# Mutating an antibody Fv against an ABM domain-containing protein

Target, an ABM domain-containing protein from Hyphomicrobiales: MFIAMNRFKVVKGEEAAFETVWSSRKTRLDEMNGFIAFRLLKGPEKEDHTLYSSHTTWASKEDFTAWTKSDQFRESHRNAGQPRATPMYLGHPEFEGFETVLSEANPHLPRQAAE

Starting Fv, with heavy (HC) and light (LC) chains each numbered sequentially: VH: EVQLVQSGAEVKKPGASVKVSCKASGYTFTDYDHYWVRQAPGQGLEWIGEILLKYGLKNFNEKFKSRATLTVDTSTSTAYLELSSLRSEDTAVYYCAREGDDYYWGQGTLVTVSS VL: DIQMTQSPSSLSASVGDRVTITCKASQNVGTMLAWFQQKPGKAPKGLIRSASSLQSGVPSRFSGSGSGTDFTLTISSLQPEDFATYYCQQYQGIPSTFGQGTKVEIK

Predicted structure:
């Protein structure tokens, strides 16, 4: 399992607007082999920003690689970057990718119980 | 002008190693994915592996994974393929290539493995 | 590994002919397919990306179509400089794989 994160330093006061952009976005991730889940994560608040991360879960690193090369990827990134949008975050997003080396689940919980 | 310039031809004995260089110019090296392909005499194209510099990822053809090393030197915009434990079947022209909106290929490096 | 099978393995054609080359994948690759041209002693040259997207500087007589497992490269009016070997490449799976090639010869 591979986890891809893209971190955003969202300008203070732009949190609701930033979240709205993401909730209205069409990614086409559900068309990709090996795509498991997407989450937008709100992290700690700092002096000049609030940390956010996009979080995608993939069956493998290879499935993520195919996504980055796909037309679906190109199309979703074109739509996300509308020409007139005011920048909502500082600098550039920072990418981090993780391969799962250990996985444990609570055997006493139903599947998808933790929303 | 995008260019990929490879190191010169090499003659090696079985069991040796070879390191082929690929110097990039005319673009921001770290923004693009680079891959290696070989072509045995009179044969088709065989993909060896790739580096996705933007994501810090490497992918290999399993056939080569135990013997192939892919590295870069970002200060010189140079990619390297090292292939160890050479056999006569490794005799081929080795190409580096850059992925993107357009494909660019190096001129090729002939590696001859003979006893 | 995803196998790529080209048809035909070779063909003879005259300048001005319409040439069609097919490529079949052993698994669904969506539109993640590229076409390359290679002349003797030269590196491959990119023609088509994403099954149908023409590379910069490639003449409009080249076109690509298909999705899933069946793909086609078409040269609408063959020119003297088009006599070469053509390869398809899938980049959906790892390893990325190429077809065995189609040699286009003058007749």
């Amino acid at each position: 399992m591979f986890i891809a994160m893209n971190r955003f330093k969202v300008v203070k006061g732009e949190e609701a607007a930033f979240e709205t952009v993401w909730s209205s976005r069409k990614t086409r991730l559900d068309e990709m082999n090996g795509f498991i889940a997407f989450r937008l994560l709100k992290g700690p608040e700092k002096e000049d920003h609030t940390l956010y991360s996009s979080h995608t879960t993939w069956a493998s690193k290879e499935d993520f690689t195919a996504w980055t090369k796909s037309d679906q990827f190109r199309e979703s990134h074109r739509n996300a970057g509308q020409p007139r949008a005011t920048p909502m975050y500082l600098g550039h997003p920072e990418f981090e990718g993780f391969e799962t080396v250990l996985s444990e689940a609570n055997p006493h919980l139903p599947r998808q119980a933790a929303e | 002008e995008v260019q990929l310039v490879q190191s010169g031809a090499e003659v090696k004995k079985p069991g040796a190693s070879v390191k082929v260089s690929c110097k990039a110019s005319g673009y921001t090296f770290t923004d693009y994915d680079h891959y290696w392909v070989r072509q045995a005499p009179g044969q088709g194209l065989e993909w060896i592996g790739e580096i996705l510099l933007k994501y810090g990822l490497k992918n290999f053809n399993e056939k080569f994974k135990s013997r192939a090393t892919l590295t870069v030197d970002t200060s010189t915009s140079t990619a390297y393929l090292e292939l160890s434990s050479l056999r006569s079947e490794d005799t081929a022209v080795y190409y580096c290539a850059r992925e993107g909106d357009d494909y660019y290929w190096g001129q090729g490096t002939l590696v001859t493995v003979s006893s | 590994d995803i196998q790529m099978t080209q048809s035909p393995s070779s063909l003879s054609a005259s300048v001005g002919d319409r040439v069609t080359i097919t490529c079949k994948a052993s698994q669904n690759v969506g539109t993640m397919l590229a076409w390359f041209q290679q002349k003797p002693g030269k590196a491959p040259k990119g023609l088509i990306r994403s099954a149908s997207s023409l590379q910069s500087g490639v003449p409009s007589r080249f076109s690509g179509s298909g999705s899933g497992t069946d793909f086609t490269l078409t040269i609408s009016s063959l020119q003297p400089e088009d006599f070469a070997t053509y390869y398809c490449q899938q980049y959906q799976g790892i390893p990325s794989t190429f077809g065995q090639g189609t040699k286009v010869e003058i007749k």

All structures and binding changes here are computer predictions, not measurements.

## Trial 1: HC E50V and LC M32Q/Y91D

Q: How does the starting design respond to HC E50V with LC M32Q/Y91D?

A: It ranks far worse, so the original remains the parent. In the parent, HC E50 forms a salt bridge with target K69, LC Y91 lies against that lysine, and LC M32 touches target A66, K69 and S70. The variant cannot be placed reliably, perhaps because K69 loses both a countercharge and its packing partners.

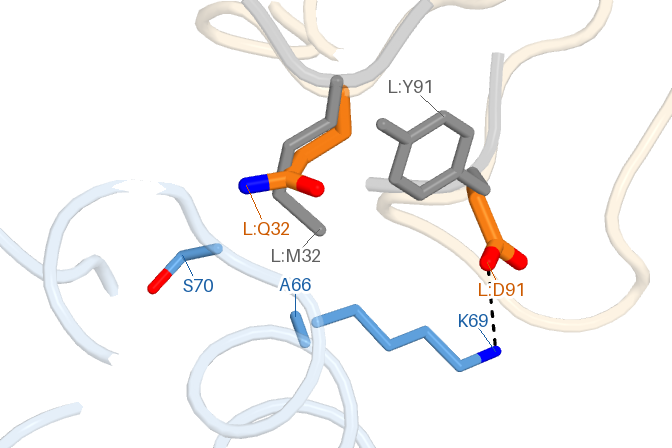
LC M32Q/Y91D near target A66, K69 and S70, with old side chains gray, new ones orange and target residues blue. The close-ups each come from a single predicted structure, whose polar contacts are dashed; the text counts only contacts that most of the models share.

## Trial 2: LC G30L

Q: What does LC G30L do in CDR-L1?

A: The calculation favors it, and it becomes the parent. Glycine makes no lasting contact, whereas leucine rests against target loop residues M32 and N33. The added packing probably explains the gain.

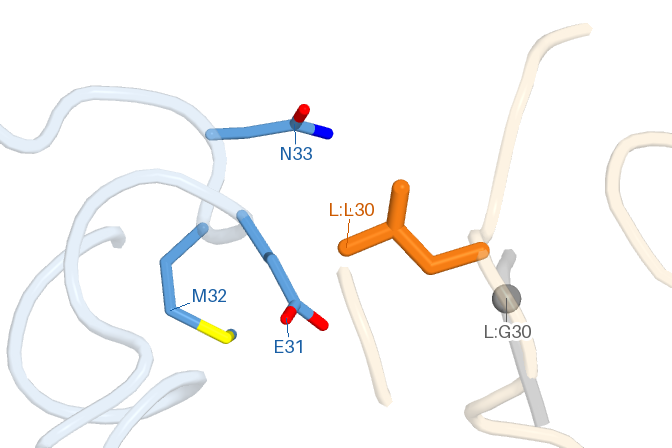
LC G30L near target E31, M32 and N33.

## Trial 3: HC D101R

Q: How does the charge reversal HC D101R in CDR-H3 fare?

A: It ranks about level with the parent and is not kept. Aspartate forms a salt bridge with target R74, while arginine finds no stable partner. That bridge appears dispensable.

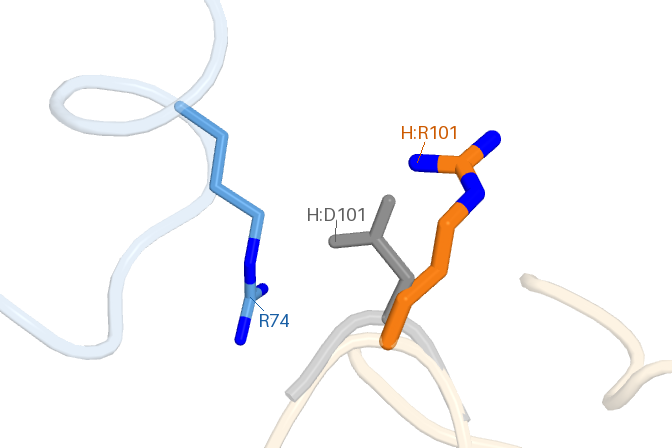
HC D101R near target R74.

## Trial 4: LC Q92S

Q: What follows from LC Q92S in CDR-L3?

A: The ranking hardly moves, and the parent stays. Glutamine only grazes target N33, D63 and A66, and serine still brushes N33 and A66, so there seems little to lose.

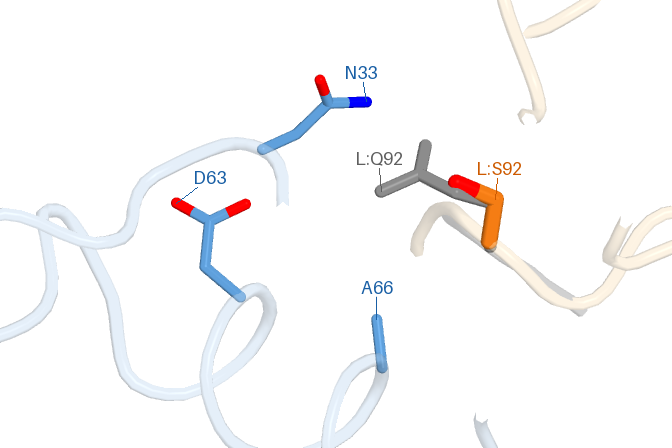
LC Q92S near target N33, D63 and A66.

## Trial 5: LC L30Q

Q: How does LC L30Q compare with the parent?

A: The two rank about equally, and leucine is retained. Glutamine gives up contact with target M32, but still leans on N33 and hydrogen-bonds to the backbone of target E31. The polar contact may offset the lost packing.

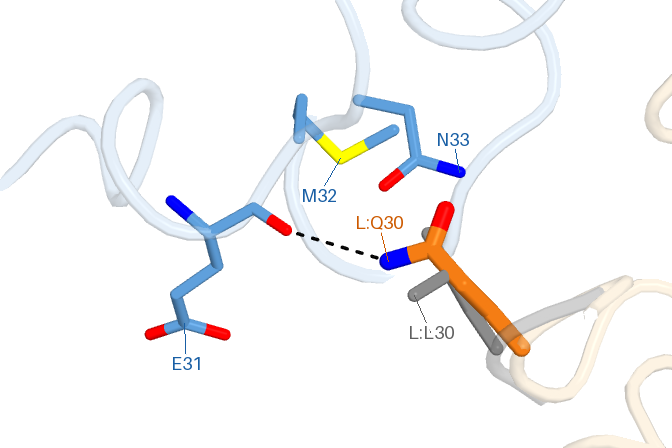
LC L30Q near target E31, M32 and N33.

## Trial 6: HC L57D

Q: What is the effect of HC L57D in CDR-H2?

A: It ranks worse and is dropped. Leucine nestles against target F2, K61 and F64, while aspartate offers only a salt bridge to K61. HC L52 and N59 also lose their contacts with target T65, and HC K58 loses its backbone hydrogen bond to K61. Although LC Q92 gains packing against target A66, the leucine's hydrophobic contacts seem important for seating CDR-H2.

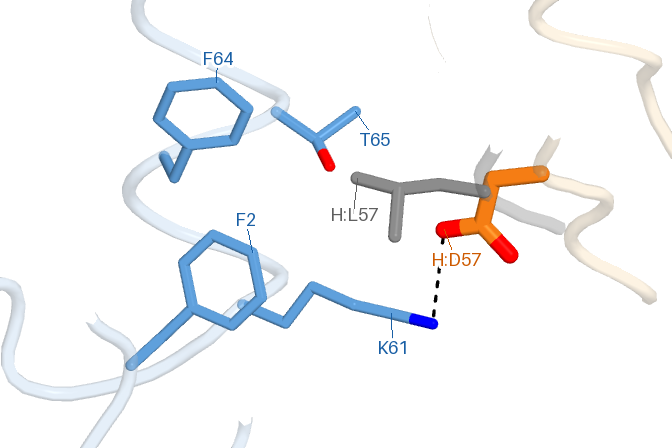
HC L57D near target F2, K61, F64 and T65.

## Trial 7: HC E99D and LC Q92D/S96W

Q: Where does HC E99D with LC Q92D/S96W rank?

A: This combination ranks better and becomes the parent. HC D99 in CDR-H3 keeps glutamate's salt bridge to target K69 but not its packing. LC W96 in CDR-L3 lies against that lysine, where serine had no regular contact, and HC D33 gains a salt bridge to it. LC D92 replaces glancing contacts with a hydrogen bond to target N33.

Acids suit a lysine's charged tip and aromatic rings suit its hydrocarbon stem, which may explain the gain, but no single mutation can be credited.

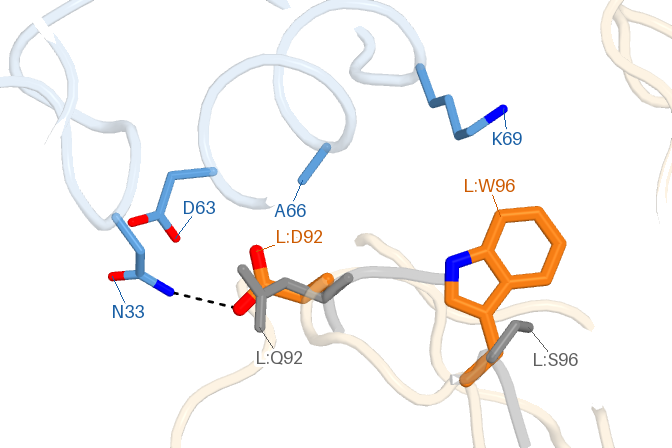
LC Q92D/S96W near target N33, D63, A66 and K69.

## Trial 8: HC D33Y/E50Y and LC S50N

Q: What happens with HC D33Y/E50Y and LC S50N?

A: The calculation strongly disfavors them, and the parent stands. HC D33 (CDR-H1) and E50 (CDR-H2) pair with target K69 in the parent, and LC S50 (CDR-L2) hydrogen-bonds to target D71. No dependable binding mode emerges for the variant. Bulky, uncharged tyrosines plausibly leave K69 crowded and short of countercharge.

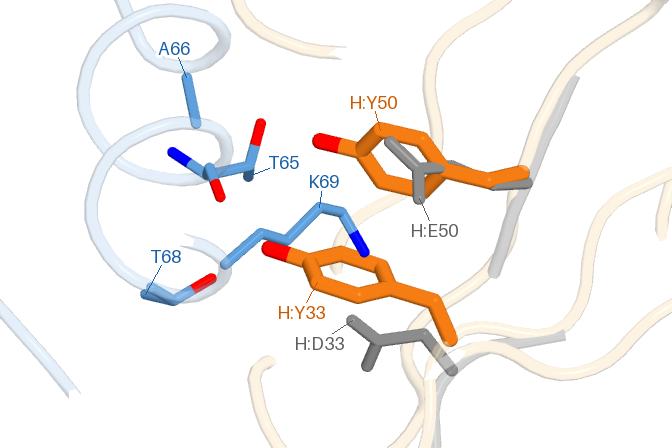
HC D33Y/E50Y, overlaid on the parent's pose, near target T65, A66, T68 and K69.

## Trial 9: HC E50N/L52S and LC S50G

Q: How do HC E50N/L52S and LC S50G perform together?

A: They rank far worse and are discarded. HC N50 loses the bridge to target K69 and merely skims T65, while HC S52 loses leucine's packing on T65. LC G50 cannot supply serine's hydroxyl to target D71. HC L57 also leaves target K61, and LC R49 loses a hydrogen bond to the K69 backbone.

New contacts, from HC D33 to K69 and from LC R49 to target D71 and R74, apparently do not compensate.

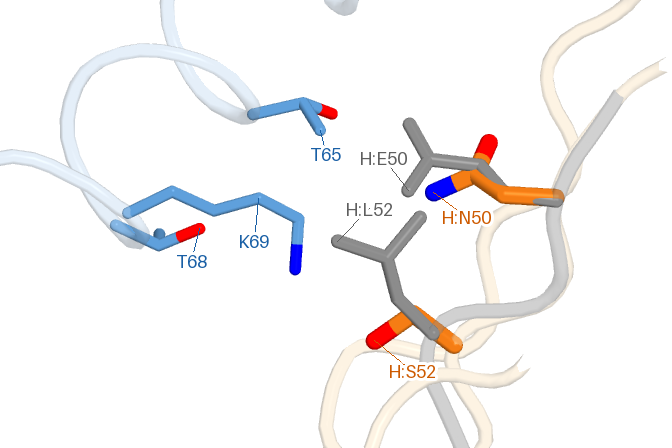
HC E50N/L52S near target T65, T68 and K69.

## Trial 10: HC Y55D/L57R and LC Y91F

Q: What comes of HC Y55D/L57R with LC Y91F?

A: The set is heavily disfavored and not adopted. In the parent, HC Y55 covers target F64, T68 and F95, HC L57 meets F2, K61 and F64, and LC Y91 flanks K69. The variant's placement is uncertain. Charges on the phenylalanine patch are a likelier cause than the lost LC hydroxyl, though neither is tested separately here.

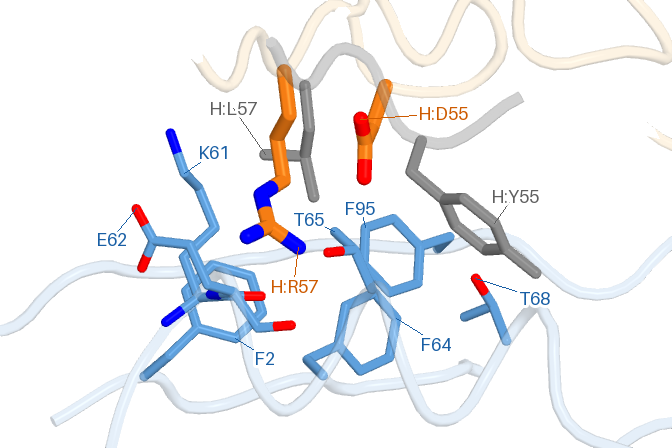
HC Y55D/L57R, overlaid on the parent's pose, near target F2, K61, E62, F64, T65, T68 and F95.

## Trial 11: HC D101W

Q: How does HC D101W rank?

A: Far worse, so aspartate stays. The parent has a salt bridge to target R74, while the variant yields no trustworthy complex. Arginine gives up that bridge without penalty in an earlier parent, so tryptophan's rigid bulk is the more likely problem.

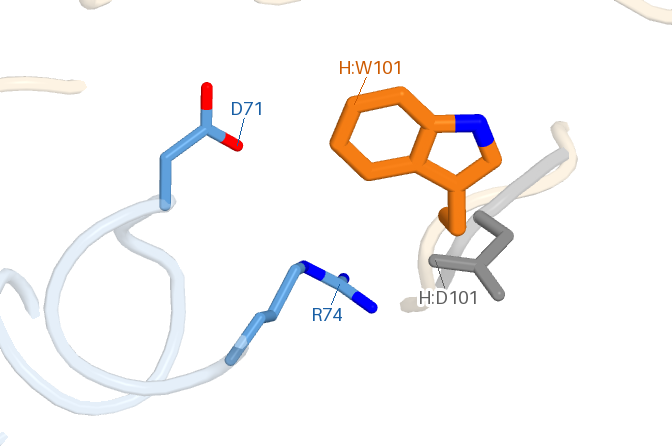
HC D101W, overlaid on the parent's pose, near target D71 and R74.

## Trial 12: LC D92M

Q: What does LC D92M change?

A: The calculation is essentially indifferent, and the parent is kept. Methionine trades the hydrogen bond to target N33 for packing against it. As with serine earlier, this position seems permissive.

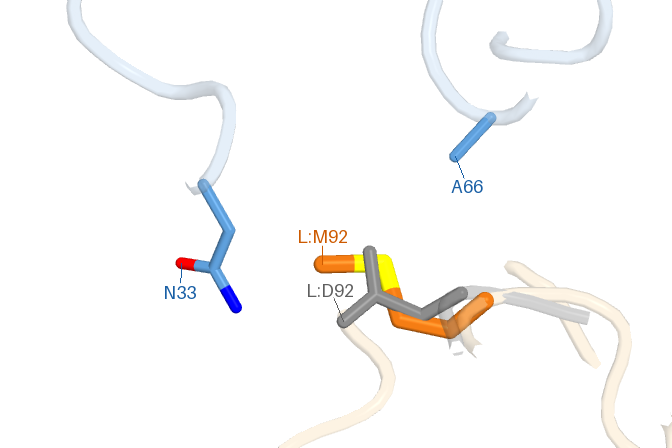
LC D92M near target N33 and A66.

## Trial 13: HC D33L/N59G/D99G

Q: What is the outcome of HC D33L/N59G/D99G?

A: The variant ranks far below the parent and is set aside. It lacks the aspartates that bridge to target K69 and the CDR-H2 asparagine that hydrogen-bonds to target T65, and it cannot be positioned with confidence. Lost charge pairing is a plausible cause, though the glycines may also loosen the loops.

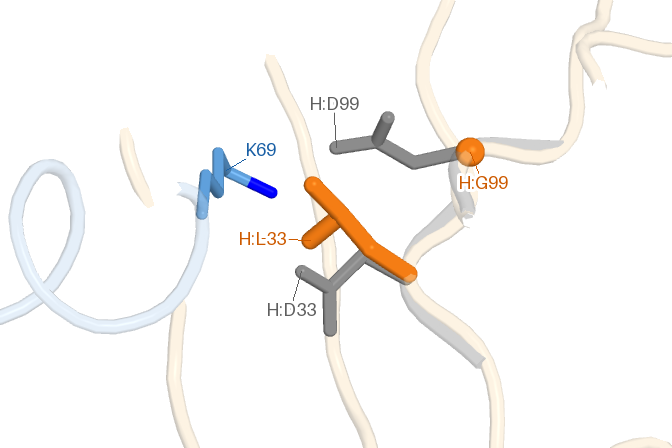
HC D33L/D99G, overlaid on the parent's pose, near target K69.

## Trial 14: HC Y55V/N59D and LC T31Y

Q: How does the parent take HC Y55V/N59D with LC T31Y?

A: The result ranks far worse and is not carried forward. HC V55 still touches target F64 and F95 but loses T68. HC D59 keeps the hydrogen bond to target T65, packs against it and bridges to K61, yet sits near the like charge of target E62. LC Y31 in CDR-L1 loses threonine's faint contact with target D71, while HC D99 gains packing against K69.

Reduced aromatic coverage and charge repulsion may outweigh the new contacts.

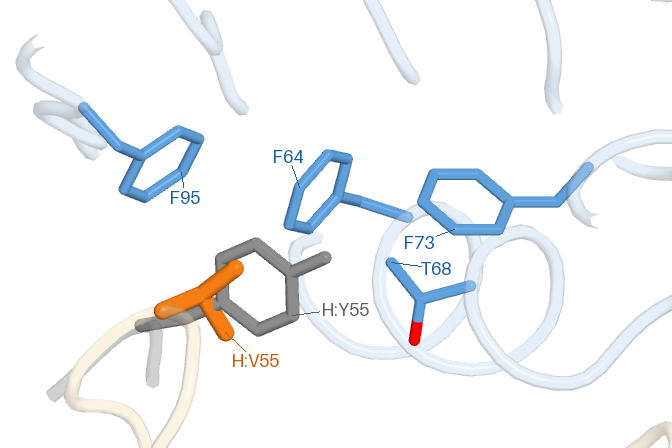
HC Y55V near target F64, T68, F73 and F95.

## Trial 15: LC I94S

Q: What does LC I94S do in CDR-L3?

A: It is favored by the calculation and becomes the parent. Both side chains rest against target E62, so the local contacts do not explain the gain. A small polar residue may suit this acidic neighbor better. Elsewhere, framework residue LC R49 gains a salt bridge to target D71 and packing against R74.

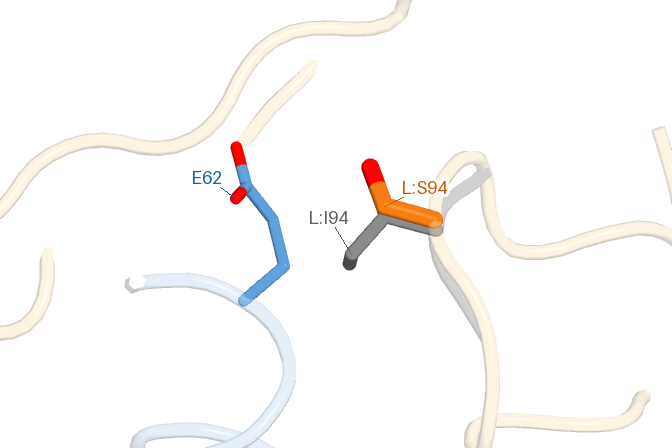
LC I94S near target E62.

## The resulting design

The best design overall carries HC E99D and LC G30L/Q92D/I94S/S96W. It ranks far better than the start, with a confidently predicted interface.

Final sequence: VH: EVQLVQSGAEVKKPGASVKVSCKASGYTFTDYDHYWVRQAPGQGLEWIGEILLKYGLKNFNEKFKSRATLTVDTSTSTAYLELSSLRSEDTAVYYCARDGDDYYWGQGTLVTVSS VL: DIQMTQSPSSLSASVGDRVTITCKASQNVLTMLAWFQQKPGKAPKGLIRSASSLQSGVPSRFSGSGSGTDFTLTISSLQPEDFATYYCQQYDGSPWTFGQGTKVEIK

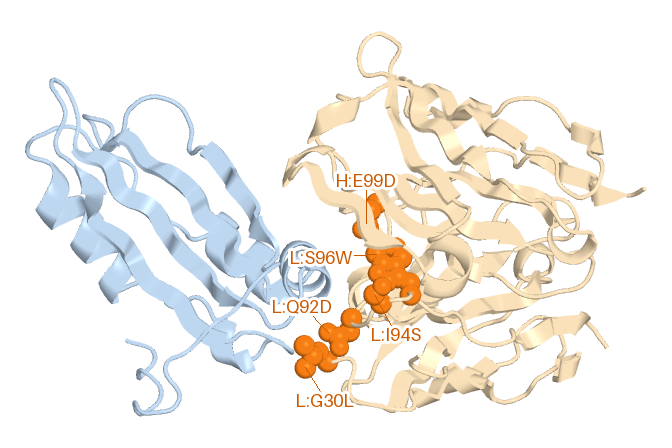
The whole final complex, with the target pale blue, the binder pale orange and side chains that differ from the start as orange spheres.

## What this target wants from a binder

The predictions favor surrounding target K69, on a helix, with acids at HC 33, 50 and 99 and packing from LC M32, Y91 and W96. Every variant that removes one of these acidic charges ranks far worse, though always alongside other mutations.

The patch formed by target F2, F64 and F95 appears to want an aromatic residue at HC 55 and a hydrophobic one at HC 57. Nearby, the best design keeps HC L52 and N59 against target T65, and LC S50 bonded to target D71.

At the edges, leucine or glutamine suits LC 30 beside target N33, serine is favored over isoleucine at LC 94 beside target E62, and LC 92 accepts varied side chains. The calculations argue against neutralizing the acids around K69, placing charge on the phenylalanine patch, or putting tryptophan at HC 101.